The target is the bacterial plasmid maintenance system killer protein.

Target sequence: MIKPCQIELTKGAEKDIIKVPSYIKEKLLLWVDSVERLGISKIRTIPGYHDEPLKGDRSGQRSIRLNKAYRAIYIENEQKEIVIISIIEVNKHDY

Starting antibody Fv, numbered sequentially along each chain: VH: QVQLVQSGAEVKKPGASVKVSCKGSGYTDDDSKAHWVRQAPGQRLEWIGEIYPNYGVPYYNQKFKGRVTLTVDISASTAYMELSSLRSEDTAVYYCARLVVRRPGGYKKIVWGQGTLVTVSS VL: DVVMTQSPLSLPVTPGEPASISCRSSQSNKQRSSWLRLNWYLQKPGQSPQLLIYGAFVRASGVPDRFSGSGSGTDFTLKISRVEAEDVGVYYCMQRVQLSPTFGQGTKVEIK

Folding the sequences together gives this model.
């Protein structure tokens, strides 16, 4: 039985989202709906999101690509009956 | 084109049960949720519950837990809602709804059935 | 349990003028990112509800750009920049908190 996922955003991520273009808001909300509907494990298998762990000082965080210019950073906190997915940043890529 | 067609109106006596069907056609994502909502005369919309078709896992509004059962027949593309121990306050139009994402990165649309009037009277 | 409170409950409008509908959640700051799960629906007379806005501010497919949503925390707003005759009906906000959606009582928009 796969635990359900619930998405939340930090206050910092909420401020980030205000600044991004509308089409990025839409892509993030689609990812949110998909994770809550299908679970994070299944969504990680979708290659287009490029879901990858971060390293070094950011170990424990993961990145998804919303497009060539934007990414979202999240952490996963598994609890007894639910997985909490906290989006902590939504910003431009460092490419 | 996604359509949801519900079974016809029902008249029931108090204490009986009713089973409303909701058949989908067109593009249907097997992983999408089916939602059930009702609206009593002159009242706001009220969420009853939801079910994931591929997993068969229902979630119920606590108000209805114990009296409502949601099921899906995947091969028939049909969701069902059964409400037992009917009371006069259960008289309402019952709607099914499904979330559809038609295009990658695109848009979100909720498709609704036409509604099923259930009347509970002696 | 979360209560969604809409204001006003009745909104007579003149075509061409703006309209604004408020929605307040009784769930103060306890669930973060409440806006993610805040939707607006329009139910025209004799019809099923239709989705207008999801995620507080994202227009659903086919919804004209005169409709916009905003808000965060517990306070949300639906605006119609120029009301048209086809915009009449009952508008509902809905929020899913702890996986159980709750609807507001509705705002009836009608032409003066």

All structures and outcomes here were computed rather than measured, so read every effect on binding as a prediction.

## Step 1: VH 101, VL 55

VH V101T with VL G55P underperformed the starting baseline in silico. VH Val101 had no steady target contact, and VL Gly55 only grazed target Leu29. The variant could not be placed reliably, which those sparse contacts did not explain, though proline may have strained the loop.

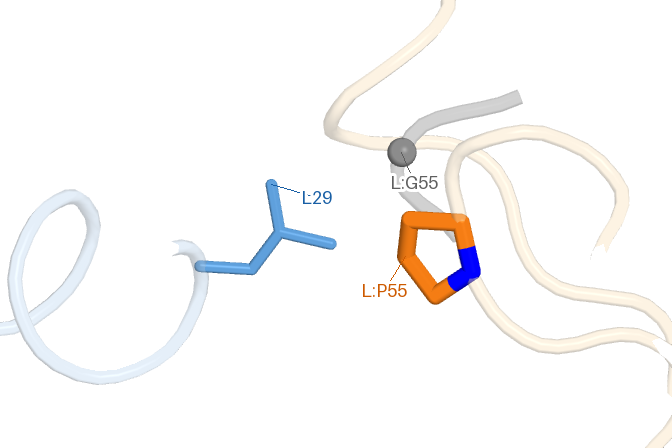
VL G55P near target Leu29, with the old residue in gray, the new in orange and the target in blue. The close-ups each come from a single predicted structure, whose polar contacts are dashed; the text counts only contacts that most of the models share.

## Step 2: VH 59, VL 37

Pairing VH Y59T with VL R37Q also underperformed. VL Arg37 had hydrogen-bonded to the target's Ile7 backbone and formed a salt bridge with its Glu36, while VH Tyr59 only brushed target Pro4. No dependable pose emerged, but neutral glutamine cannot keep a salt bridge, a plausible cost.

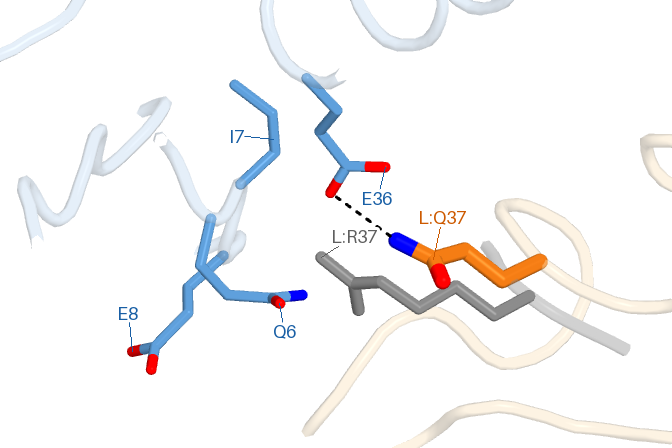
VL R37Q with target Gln6, Ile7, Glu8 and Glu36.

## Step 3: VH 52, VL 36

The variant carrying VH Y52R and VL L36V underperformed in silico. VH Tyr52 had rested against target Arg37, and VL Leu36 against target Leu9. The new pose was uncertain; arginine may have repelled arginine, and the shorter valine may have lost hydrophobic contact.

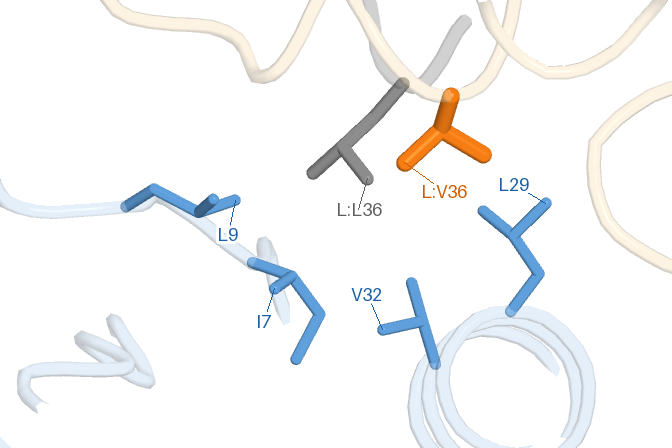
VL L36V among target Ile7, Leu9, Leu29 and Val32.

## Step 4: VL 33 and 58

Together, VL S33N and V58I outperformed the baseline in silico and were kept. VL Asn33 preserved serine's hydrogen bonds to target Glu14 and the Leu9 backbone, and added packing against Glu8. VL Ile58 lay against target Lys25, whereas valine had skimmed Glu26 and Leu29.

The pose also shifted, bringing VH Tyr107 onto target Glu26 and VL Leu36 onto target Leu29. The benefit may therefore have been spread across the interface.

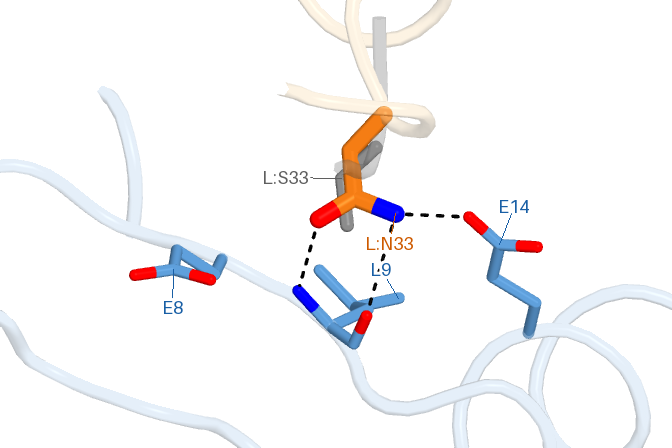
VL S33N beside target Glu8, Leu9 and Glu14.

## Step 5: VH 30, VL 31 and 32

VH D30P, VL Q31Y and VL R32K underperformed the new baseline. The first two positions had no steady contacts before or after. VL Lys32 traded arginine's bonds to target Glu14 and the Leu9 backbone for packing and a salt bridge with Glu8. Meanwhile, VH Tyr107 and Lys108 lost their backbone hydrogen bonds to target Glu26, which may have contributed.

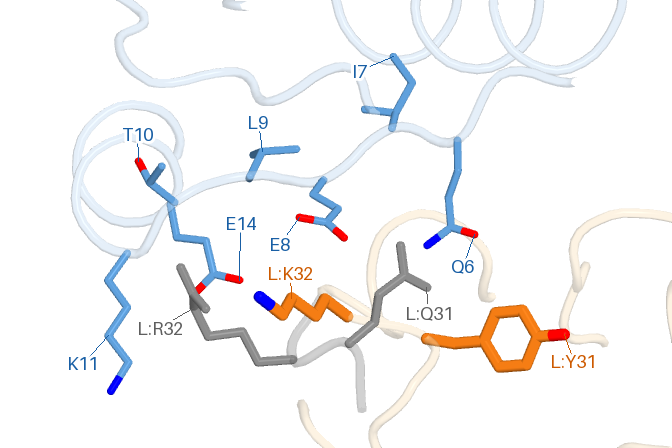
VL R32K and Q31Y along target Gln6 to Lys11 and Glu14.

## Step 6: VH 107 and 108, VL 36

Combining VH Y107A, VH K108D and VL L36K underperformed by a wide margin and left no reliable pose. Both VH residues had bonded through their backbones to target Glu26, which an aspartate could repel. VL Leu36 had sat against target Leu9 and Leu29, probably a poor home for a charged lysine.

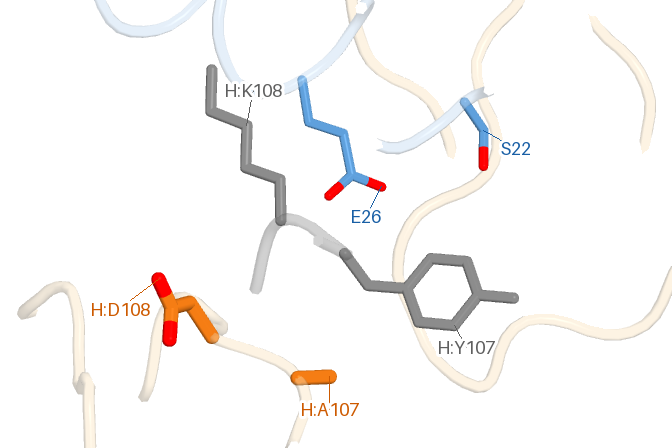
VH K108D and Y107A, overlaid on the earlier pose, near target Ser22 and Glu26.

## Step 7: VH 30, VL 99

With VH D30P and VL L99D, the design underperformed in silico. VL Asp99 lost the backbone hydrogen bond that leucine had made to target Arg37, and VH Pro30 only grazed target Ile46. Packing elsewhere was reshuffled, with losses at target Glu8 and Glu26 and a gain at Leu30, so no single cause stood out.

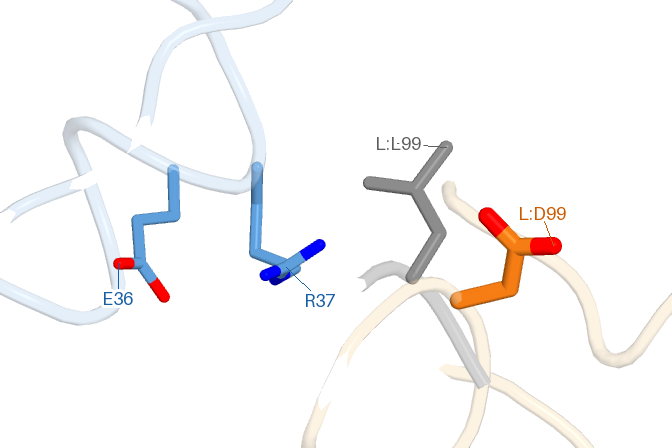
VL L99D beside target Glu36 and Arg37.

## Step 8: VH 52, VL 96

VH Y52F plus VL R96S underperformed badly. VH Tyr52 had packed against target Arg37 and Leu38. VL Arg96, although close to the like charge of target Arg37, had formed a salt bridge with target Asp33. Losing that bridge may have hurt, but there was no trustworthy pose to check.

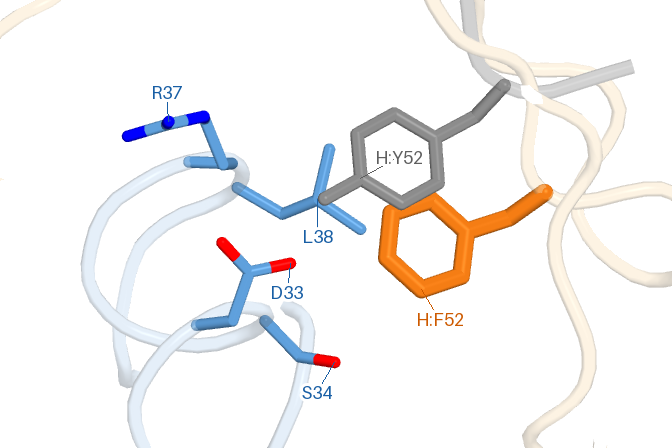
VH Y52F with target Asp33, Ser34, Arg37 and Leu38.

## Step 9: VH 107, VL 32 and 98

The combination of VH Y107R, VL R32K and VL Q98G outperformed in silico and became the baseline. Where tyrosine had offered target Glu26 packing and a backbone hydrogen bond, VH Arg107 formed a salt bridge with it and leaned on target Tyr23. VL Lys32 gave up arginine's polar bonds and packed against target Glu8, while VL position 98 had no steady contact either way. The new charge pair was a plausible source of the gain, though it was never tested alone.

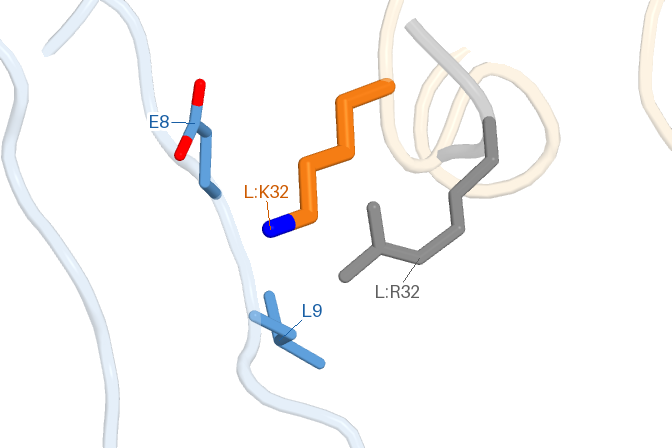
VL R32K near target Glu8 and Leu9, with the old binder overlaid on the new pose.

## Step 10: VH 52 and 107

Two conservative changes, VH Y52F and R107K, underperformed together. Lacking the hydroxyl, VH Phe52 still touched target Leu38 but lost the hydrogen bond and packing with Ser34. VH Lys107 hardly reached target Ser22 and Glu26, losing the salt bridge and the Tyr23 contact. Positive charge alone apparently did not replace arginine's reach and flat end group.

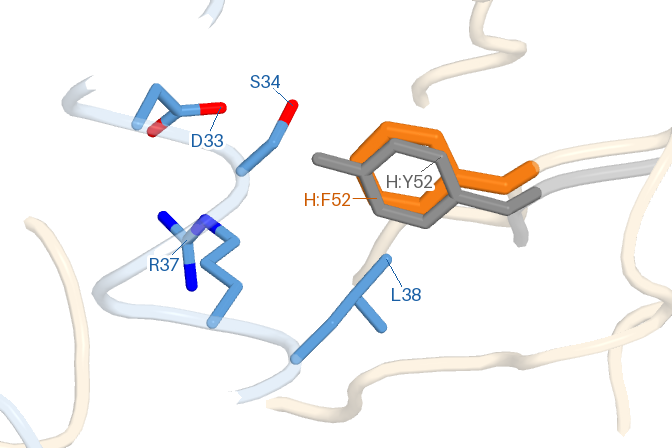
VH Y52F facing target Asp33, Ser34, Arg37 and Leu38.

## Step 11: VH 31 and 108

VH D31T and K108L outperformed the baseline in silico, and both were carried forward. VH Lys108 had sat near the like charge of target Lys27. Leucine instead packed against target Glu26 and bonded to it through the backbone, and VH Arg107 gained packing there too.

VH Thr31 surrendered aspartate's salt bridge to target Lys27 and hydrogen bond to Tyr49, leaving only glancing contacts. Less repulsion and a closer CDR-H3 fit may have outweighed that loss.

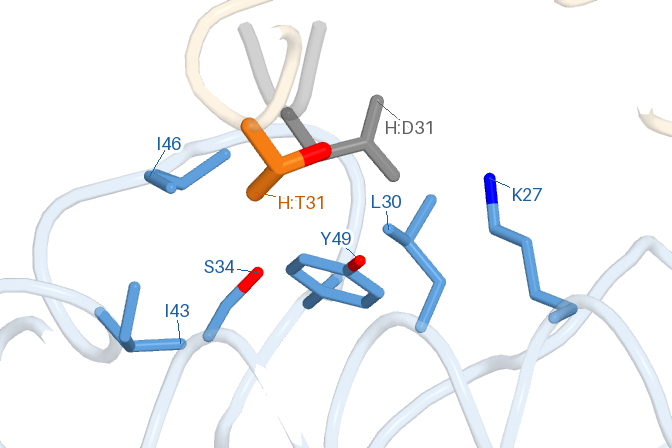
VH D31T among target Lys27, Leu30, Ser34, Ile46 and Tyr49.

## Step 12: VH 57, VL 54 and 96

Introducing VH V57Y, VL Y54F and VL R96Y made the design underperform heavily. VL Phe54 lost tyrosine's hydrogen bond to target Glu26, and VL Tyr96 replaced salt bridges to target Asp33 and Glu36 with packing. Unlike valine, VH Tyr57 reached target Lys42, Thr45 and Ile46, but the pose moved and VH contacts with target Asp33 and Arg37 broke. The new contacts apparently could not make up for that polar network.

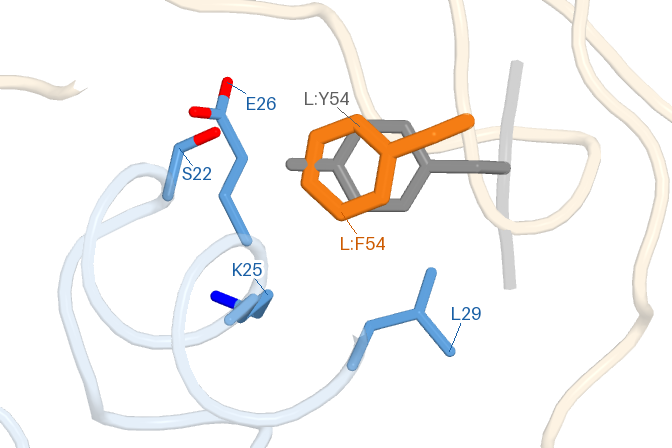
VL Y54F with target Ser22, Lys25, Glu26 and Leu29.

## Step 13: VH 31 and 33

VH T31I with K33P roughly matched the baseline and was not kept. VH Ile31 turned threonine's light touches into packing against target Leu30, Ser34 and Tyr49, while VH Pro33 dropped lysine's salt bridge to target Asp33. Gain and loss may have cancelled.

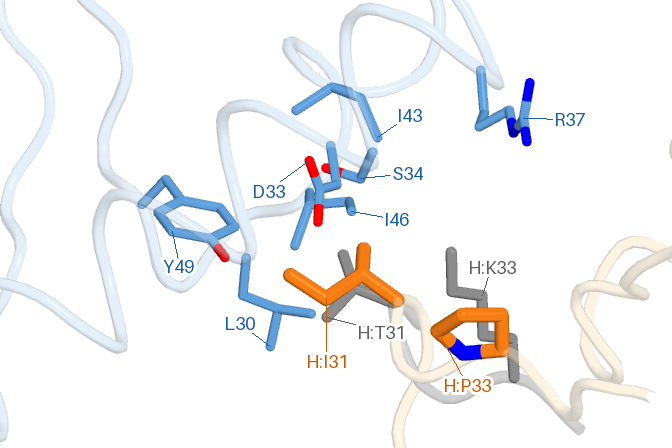
VH T31I and K33P near target Leu30, Asp33, Ser34, Arg37 and Tyr49.

## Step 14: VH 31, VL 58

In silico, VH T31V plus VL I58V came out about level, so the baseline stayed. VH Val31 sat more snugly on target Leu30 and Ser34, and VL Val58 kept the contact with target Lys25 while adding Leu29. The extra packing brought no clear predicted benefit.

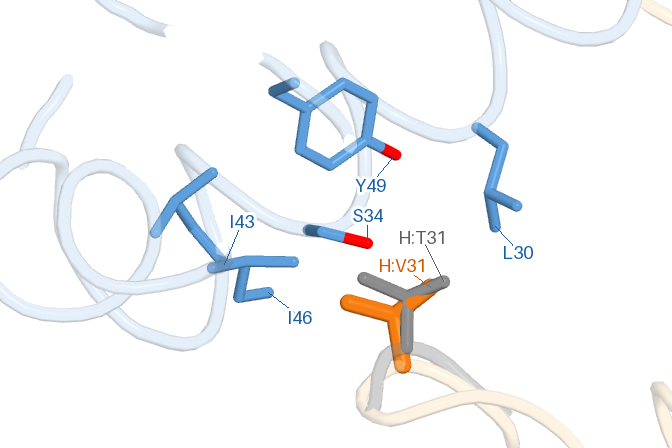
VH T31V among target Leu30, Ser34, Ile43, Ile46 and Tyr49.

## Step 15: VH 52 and 106

The VH Y52H and G106S pair sharply underperformed. VH Tyr52 had hydrogen-bonded to target Asp33 and packed against Arg37 and Leu38; histidine, perhaps too small, held no steady contact. The pose shifted, with VH Ser106 brushing target Leu30 instead of glycine's Tyr23 and Glu26, and VH Arg107 coming off target Tyr23.

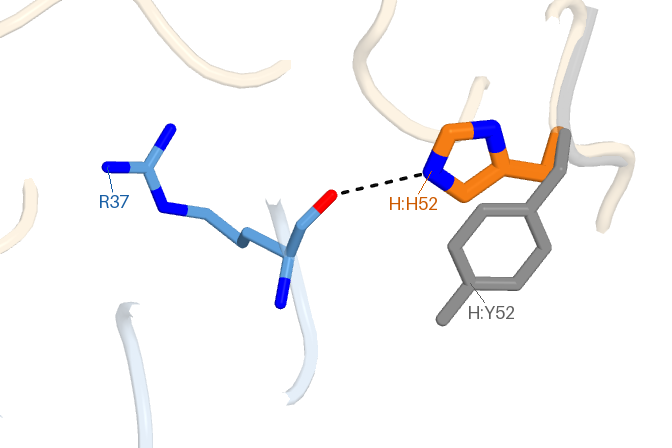
VH Y52H near target Arg37, with the old binder overlaid on the new pose.

## Step 16: VH 30 and 106, VL 99

VH D30P, VH G106K and VL L99D performed on a par with the baseline and were not adopted. VH Pro30 kept aspartate's contact with target Ile46, and VH Lys106 found no steady partner. Unlike in step 7, VL Asp99 retained the backbone bond to target Arg37, suggesting that the surrounding sequence mattered.

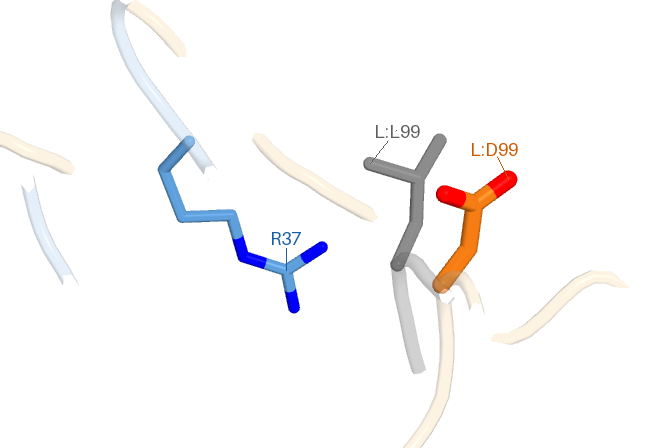
VL L99D beside target Arg37.

## Step 17: VH 33, 57 and 107

Made together, VH K33T, V57Y and R107P underperformed in silico. VH Thr33 and Pro107 lost the salt bridges to target Asp33 and Glu26, respectively. VH Tyr57 again reached target Lys42, Thr45 and Ile46, and again the pose shifted and shed contacts with target Arg37. As in step 12, the bulky ring may have favored a poorer orientation.

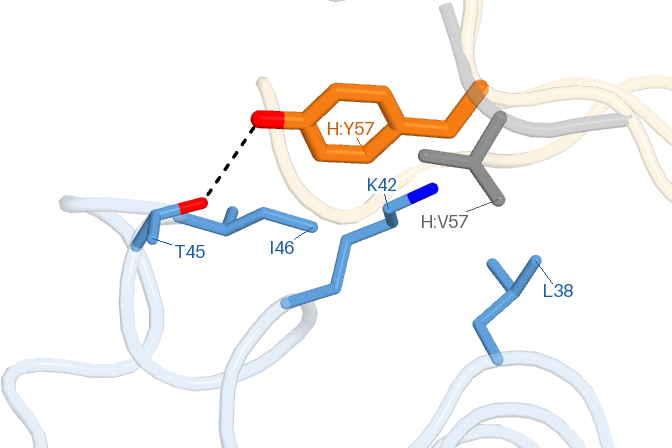
VH V57Y near target Leu38, Lys42, Thr45 and Ile46, with the old binder overlaid on the new pose.

## What the predictions favor

The best design came from step 11 and far outperformed the start in silico, with a confidently modelled interface. It carried VH D31T, Y107R and K108L, plus VL R32K, S33N, V58I and Q98G.

Final sequence: VH: QVQLVQSGAEVKKPGASVKVSCKGSGYTDDTSKAHWVRQAPGQRLEWIGEIYPNYGVPYYNQKFKGRVTLTVDISASTAYMELSSLRSEDTAVYYCARLVVRRPGGRLKIVWGQGTLVTVSS VL: DVVMTQSPLSLPVTPGEPASISCRSSQSNKQKNSWLRLNWYLQKPGQSPQLLIYGAFIRASGVPDRFSGSGSGTDFTLKISRVEAEDVGVYYCMQRVGLSPTFGQGTKVEIK

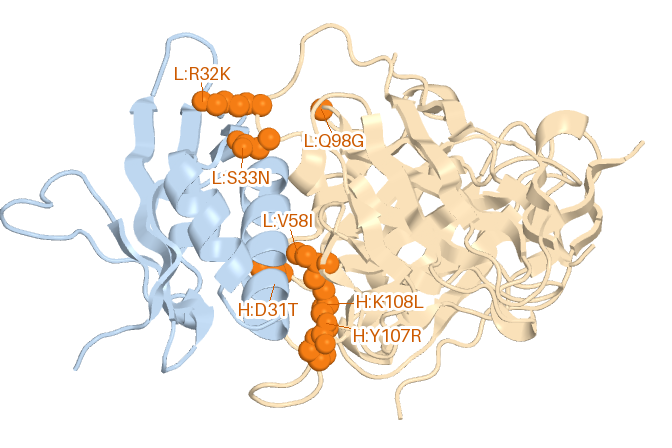
The final complex, with the target in pale blue, the binder in pale orange and side chains that differ from the start as orange spheres.

Because changes always came in groups, the preferences at single positions are inferences. Along target Ile7 to Glu14, the predictions favor hydrogen-bonding side chains at VL Asn33 and Arg37, beside the hydrophobic bulk of VL Trp35 and Leu36. Around target Glu26, they favor arginine at VH 107, an uncharged leucine at VH 108 and the hydroxyl of VL Tyr54. At target Asp33 to Leu38, they favor the positive charge of VL Arg96 and the ring and hydroxyl of VH Tyr52; every variant replacing either underperformed.

Small or branched neutral residues appear tolerated at VH 31. The predictions argue against a charge at VL 36, an acid near target Glu26, and tyrosine at VH 57 when its extra contacts come at the expense of existing salt bridges.